# Fitting a nanobody to a PH domain-containing protein from Arenimonas

How does a binder cover exposed hydrophobic side chains when charged ones lie all around them? This site on an Arenimonas PH domain-containing protein poses that problem, with a tryptophan, a proline and other nonpolar residues set among arginines and aspartates.

Target sequence: MDERDEWLTRLRKMRLSWPVRCARTFTPEEMARLSEGLWPASLEDRWVVWHDAGLLRAWRGATGECIYEAELTVDDGGAGHCRILRVCDEPDMYTRSAADAGELDRFEGVLALLLGRRREAAA

Starting nanobody: QVQLVESGGGLVRTGGSLRLSCAASGSNVNIFMAKWYRQAPGLQREWIATIPEDRPNKYASSVEGRFTGSRENEETVYLYLNNLEPEDTAVYYCEVFDRPSEEFYWGQGTQVTVSS

Structure prediction before any mutation:
Amino acid sequence: MDERDEWLTRLRKMRLSWPVRCARTFTPEEMARLSEGLWPASLEDRWVVWHDAGLLRAWRGATGECIYEAELTVDDGGAGHCRILRVCDEPDMYTRSAADAGELDRFEGVLALLLGRRREAAA
Amino acid sequence: QVQLVESGGGLVRTGGSLRLSCAASGSNVNIFMAKWYRQAPGLQREWIATIPEDRPNKYASSVEGRFTGSRENEETVYLYLNNLEPEDTAVYYCEVFDRPSEEFYWGQGTQVTVSS
């Protein structure tokens, strides 16, 4: 609660963006995890990832800048569908890949921080 | 609603040049970003260039220095192919993102054949 609220005061709205064609789908279980979000304990070299109100966003923790934004549509079964991935187009804040495939690969890497990891039991 | 047509391909000798055109037609068309791809027979489609509205173009390393993209207007983008080699033989495709519709469109492609 307080940790999420602290992050939200620092996270910025995406301004200029590139549209990249995206065909990523999310299972209902993945959608639930995206809605819980990824909220790192440290501001350095981390990503914040969160789905809220139909928008999936990823921010750089160090700057609060929104690097990825996807509008998700949810079907009758609860699966999420991405048609367009918008990627930050502010060269001072983010250096884009030369090709869309590079951005999609980076996006998958960021999503994997939340979706591809199982929560480890407390040591 | 948007129709996209590539043109300008043809048969040229090694070292030759061609200008490919990517033209969008429809009501209220505004190309925000154009991308060029090519596909040789039996191979997967390869990205070769991105031509944004207000930023520097990007090129694949295989064509950088030889190919140059340019935007004529909101509806038409070009790709200049210079110093062509037989390895450049492929069907060339343009993909655009149209700002008003917020949709991606592909053309049917234009054949480039480079003979030795």

Nothing here is measured in a lab: all structures and outcomes are computed. Numbering runs sequentially along each chain and follows no antibody scheme. Each variant is built on the running best and compared with it.

## The CDR loops around the target's W18 and P19

What happens to binding when the binder carries F97->D? Its F97, in CDR3, rests against the target's P19 and I84.

Prediction: Binding probably deteriorates, and no reliable pose emerges. A small, charged aspartate is likely a poor cover for two nonpolar side chains.

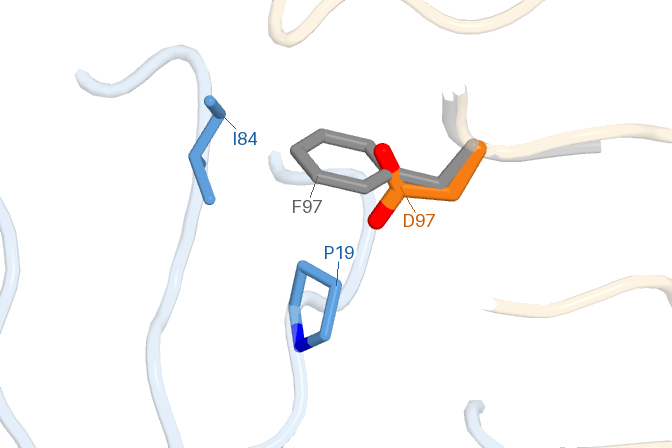
F97->D beside the target's P19 and I84, with the old side chain gray, the new one orange and target residues blue. Throughout, dashed lines are the polar contacts of just the one model drawn; the discussion ignores those that don't recur across predictions.

How does R55->N/F97->I affect binding? In CDR2, the binder's R55 lies against the target's W18 and forms a salt bridge with D89, though near the like-charged R96. F97 covers the target's P19 and I84.

Prediction: Impaired binding, with the binder's placement uncertain. Asparagine cannot form the salt bridge and isoleucine lacks a flat ring, so either could be responsible.

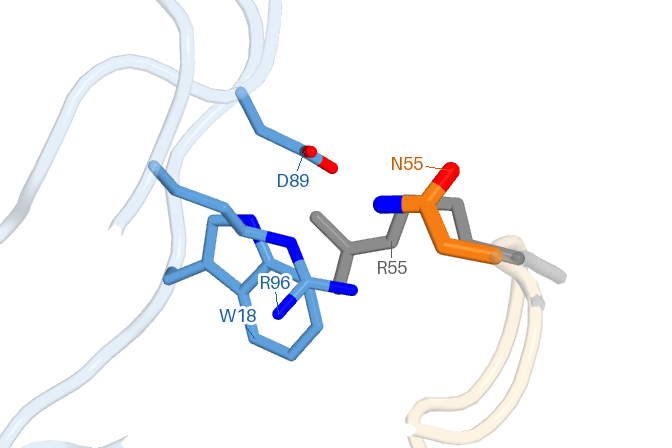
R55->N with the target's W18, D89 and R96.

Is F32->L/F104->M a favourable change? The binder's F32, in CDR1, touches the target's P19, while F104, in CDR3, lies across P19, V20 and R21.

Prediction: No, unfavourable, and the complex is not modelled with confidence. Both replacements are hydrophobic, which suggests that shape also matters at one or both positions.

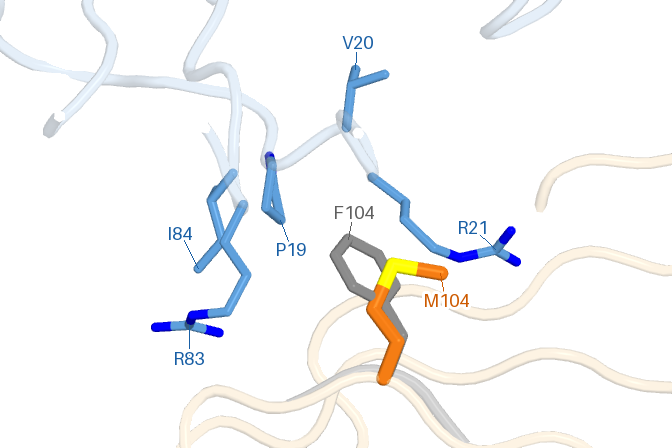
F104->M with the target's P19, V20, R21, R83 and I84.

## CDR3 and the arginine edge

Would you expect E103->D to loosen the binder's hold? Its E103 forms a salt bridge with the target's R83.

Prediction: Yes, it loosens, and no dependable pose remains. The charge is preserved and the side chain is just one carbon shorter, so the contacts offer no clear explanation.

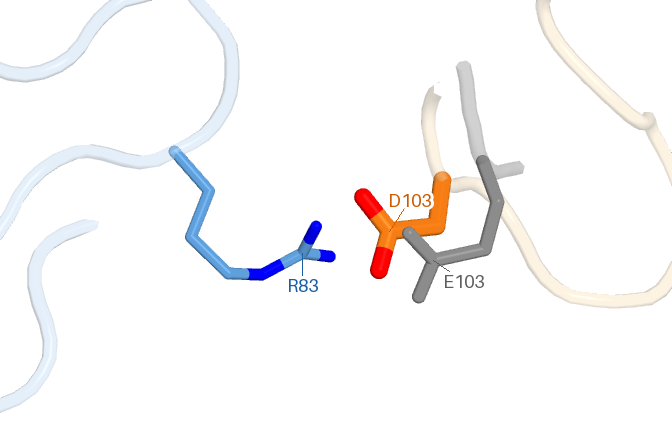
E103->D near the target's R83.

Were the binder to carry P52->E/F104->S, how would it fare? Its P52, in CDR2, sits on the target's W18, and F104 spans P19, V20 and R21.

Prediction: Likely worse than the running best, with no trustworthy pose. Both replacements put polar groups where nonpolar surfaces meet, and their effects cannot be separated.

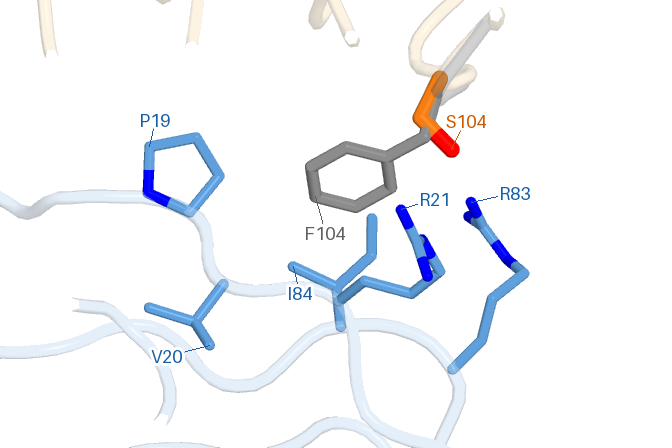
F104->S with the target's P19, V20, R21, R83 and I84.

What happens to binding with E102->D? The binder's E102 makes a backbone hydrogen bond to the target's R83 and a salt bridge with R86.

Prediction: Binding probably improves, and this variant becomes the running best. D102 keeps the salt bridge but loses the hydrogen bond, so the contacts do not explain the gain. Perhaps the shorter side chain holds its charge in place with less flexibility to give up.

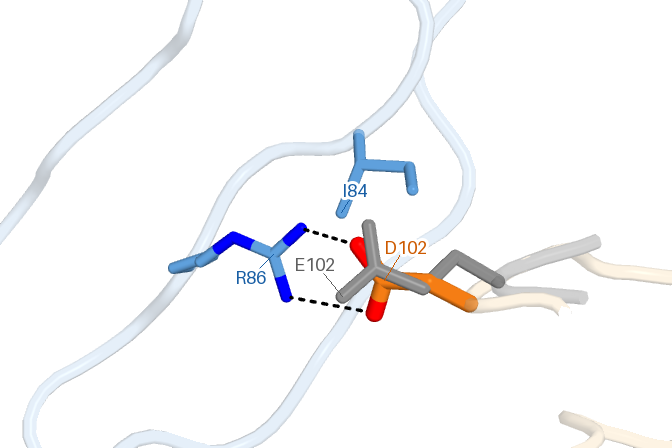
E102->D with the target's I84 and R86.

What is the binding outcome of F97->H/D102->S? In the running best, F97 touches the target's P19 and D102 pairs with its R86.

Prediction: Greatly impaired binding, without a credible pose. Serine gives up the charge and histidine offers a smaller, more polar ring, and either may contribute.

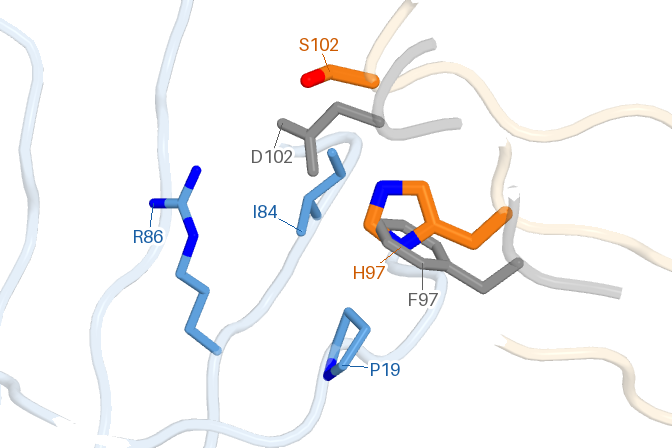
F97->H/D102->S with the target's P19, I84 and R86.

## From the target's D100 across the hydrophobic patch

Does K35->N/F97->Y favour binding? The binder's K35, in CDR1, forms a salt bridge with D100 in a target helix, and F97 rests on the target's P19.

Prediction: Yes, strongly, and both replacements carry forward. N35 hydrogen-bonds to D100, and Y97 keeps a ring on P19. The binder's D102 regains its backbone hydrogen bond to the target's R83 and adds a salt bridge there. Against this, the binder's M33 loses a contact with P19 and its E95 sits near the like-charged D100. The interface may settle into a better overall fit, but neither replacement can be credited alone.

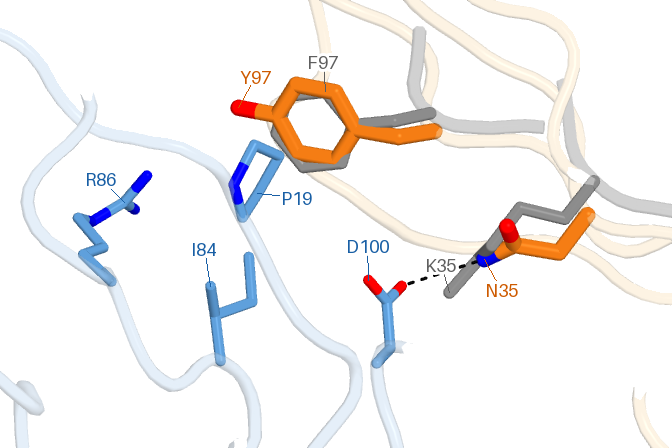
K35->N/F97->Y with the target's P19, I84, R86 and D100.

Would P52->L/Y97->V loosen the hold? The binder's P52 contacts the target's W18, and Y97 contacts P19.

Prediction: Yes, greatly, leaving the pose in doubt. Valine may be too short to stand in for a ring, or losing proline may reshape CDR2.

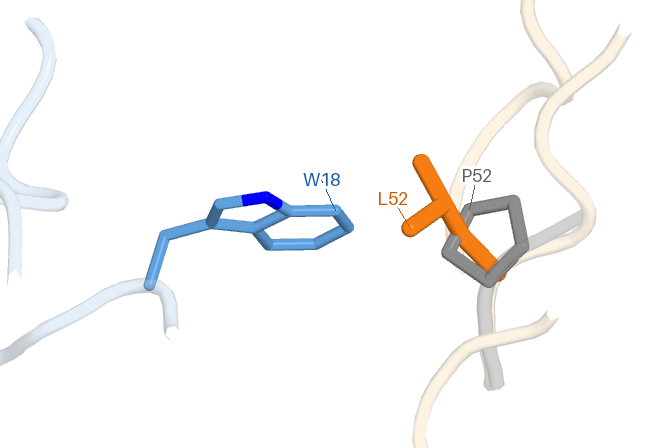
P52->L beside the target's W18.

How would D102->E/F104->N fare against the running best? The binder's D102 engages the target's R83 and R86, while F104 covers P19, V20, R21 and I84.

Prediction: Likely far worse. The binder adopts a different pose, where E102 makes a salt bridge and a backbone hydrogen bond with the target's R15, and N104 only grazes M14 and R15. Since the starting design holds the original site with E102, losing the F104 ring is the likelier cause of the move.

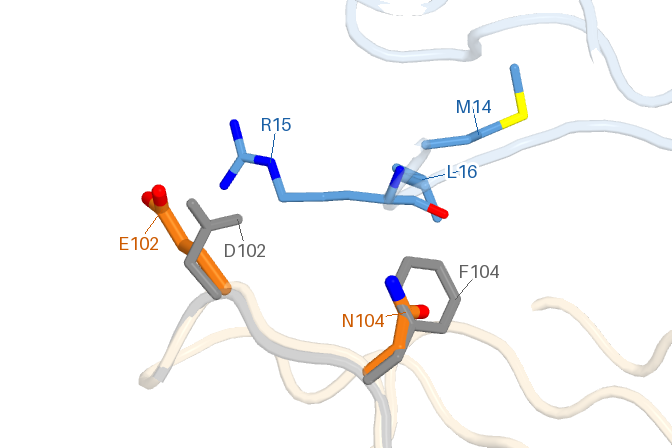
D102->E/F104->N with the target's M14, R15 and L16.

What happens to binding with F32->L/T50->E? The binder's F32 now touches the target's W18 and P19, and T50, in CDR2, also lies against W18.

Prediction: Binding probably deteriorates sharply. L32 retains both contacts, but E50 gives up W18 and brings a negative charge near the target's D100. The binder's K58 also comes near the target's like-charged R96. Repulsion is a plausible cause, although the smaller residue at 32 may share the blame.

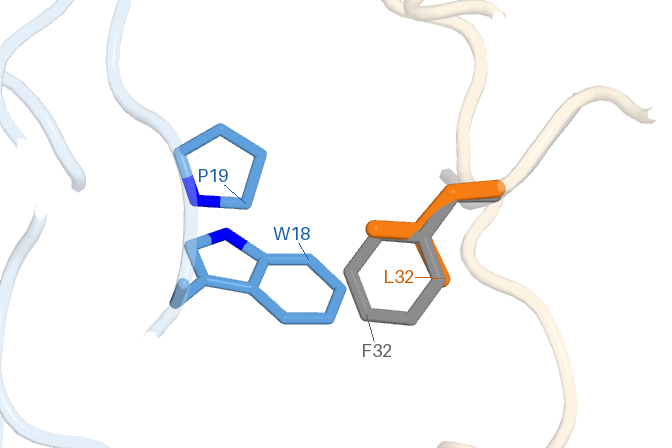
F32->L with the target's W18 and P19.

How does M33->Y/E103->V affect binding? The binder's M33, in CDR1, contacts the target's W18, while E103 lies along R83 and forms a salt bridge with it.

Prediction: Improved binding, and both replacements join the running best. Y33 fits against the target's W18, P19 and D100, with hydrogen bonds to the P19 backbone and to D100. V103 only brushes R83, so that salt bridge appears dispensable here. A ring tipped with a hydroxyl suits this mixed surface and plausibly drives the gain, though it is not tested alone.

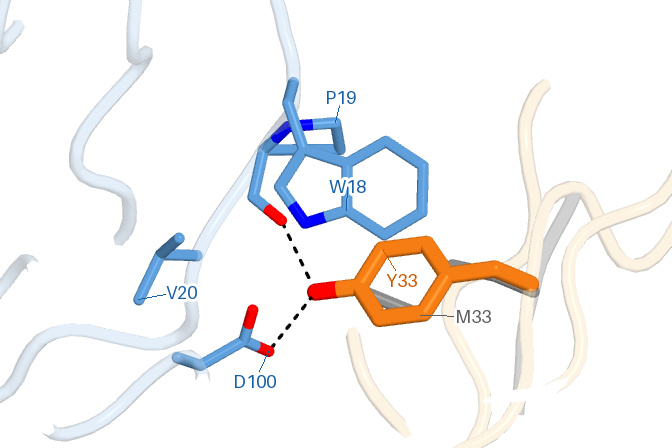
M33->Y with the target's W18, P19, V20 and D100.

## Where rings and charges meet

Is Y97->K/D102->W favourable? The binder's Y97 rests on the target's P19, and D102 forms salt bridges with R83 and R86.

Prediction: No, highly unfavourable, with no convincing pose. Lysine brings positive charge to an arginine-rich region while tryptophan replaces an acid with bulk, and both could interfere.

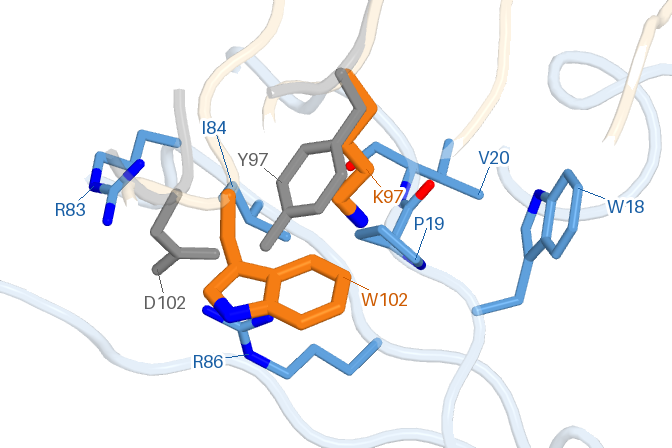
Y97->K/D102->W with the target's W18, P19, V20, R83, I84 and R86.

Would you expect N35->H/F104->E to loosen the hold? The binder's N35 hydrogen-bonds to the target's D100, and F104 covers P19, V20, R21 and I84.

Prediction: Yes, severely, and the binder cannot be placed reliably. Even with R21 nearby, glutamate probably cannot replace a broad nonpolar contact. The share due to histidine is unknown.

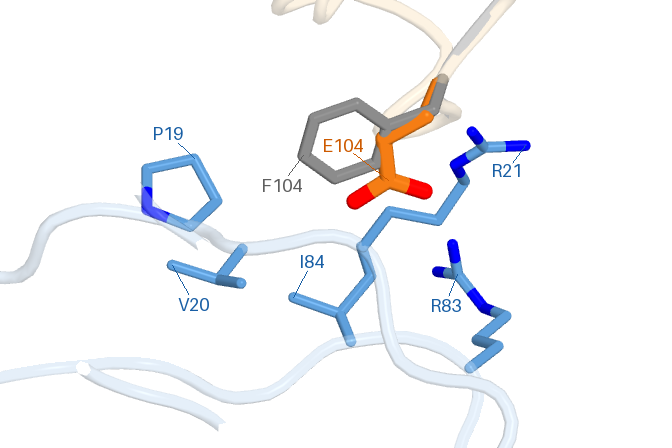
F104->E with the target's P19, V20, R21, R83 and I84.

How would the binder fare with F32->Y/Y33->R? Both of these binder residues touch the target's W18 and P19, and Y33 also contacts D100 and hydrogen-bonds to it and to the P19 backbone.

Prediction: Likely far worse than the running best. Y32 keeps its contacts. R33 retains W18 and the backbone hydrogen bond and gains a salt bridge with D100, but no longer packs against P19 or D100. The binder's R55 also leaves W18. The lost packing may outweigh the new charge pair, though Y32 could contribute too.

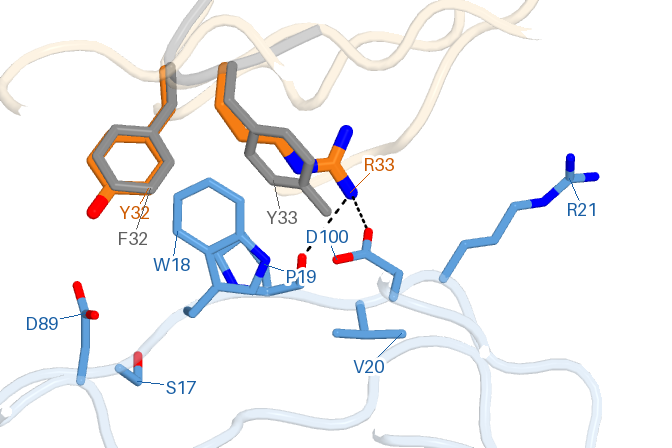
F32->Y/Y33->R with the target's W18, P19, D89 and D100.

What happens to binding with E95->Q/F104->I? In CDR3, the binder's E95 forms a salt bridge with the target's R21 while lying near D100, and F104 spans P19, V20, R21 and I84.

Prediction: Binding probably deteriorates greatly, and the pose is uncertain. Any relief from repulsion with D100 seems too small to offset losing the salt bridge, the ring or both.

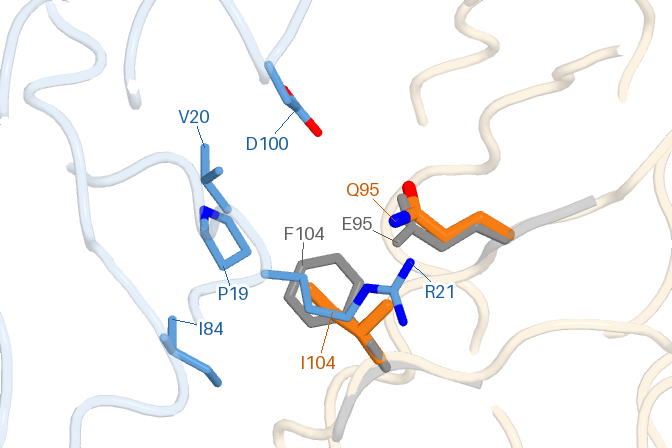
E95->Q/F104->I with the target's P19, V20, R21, I84 and D100.

What is the binding outcome of D102->Y? The binder's D102 has salt bridges with the target's R83 and R86, plus a backbone hydrogen bond to R83.

Prediction: Impaired binding. Y102 makes only glancing contact with the target's R83 and I84. This lone replacement suggests that the arginines are better met by a compact acid than by a neutral ring.

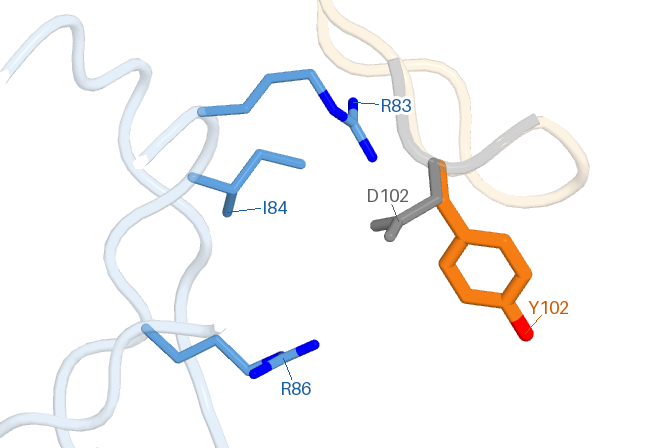
D102->Y with the target's R83, I84 and R86.

## The whole interface

The best design overall carries M33->Y/K35->N/F97->Y/E102->D/E103->V. It is predicted to bind far better than the starting nanobody, with a confidently modelled interface.

Final sequence: QVQLVESGGGLVRTGGSLRLSCAASGSNVNIFYANWYRQAPGLQREWIATIPEDRPNKYASSVEGRFTGSRENEETVYLYLNNLEPEDTAVYYCEVYDRPSDVFYWGQGTQVTVSS

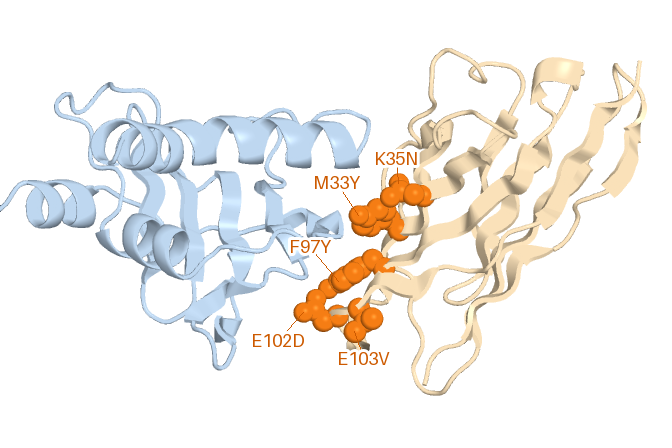
The final complex, with the target pale blue, the binder pale orange and side chains that differ from the start as orange spheres.

What does this target want from a binder? The predictions favor aromatic cover over its strand residues W18, P19, V20 and I84, supplied by the binder's F32, Y33, Y97 and F104. The binder's T50, P52 and R55 complete the contact with W18. Framework residues W47, on the target's A98 and A99, and W106, on R21, also take part but are never varied.

Around this patch, the predictions favor neutral hydrogen-bond donors at binder positions 33 and 35 for the target's D100, and aspartate at 102 for R83 and R86. The best design also keeps the binder's E95 paired with R21 and R55 with D89, while position 103 can do without a charge.

The predictions argue against giving up the six-membered rings at 97 and 104, removing the acid at 102, placing an acid at 50 near the target's D100, or trading the ring at 33 for a salt bridge. Much of this evidence comes from paired replacements, so it is firmest for the single changes at 97 and 102.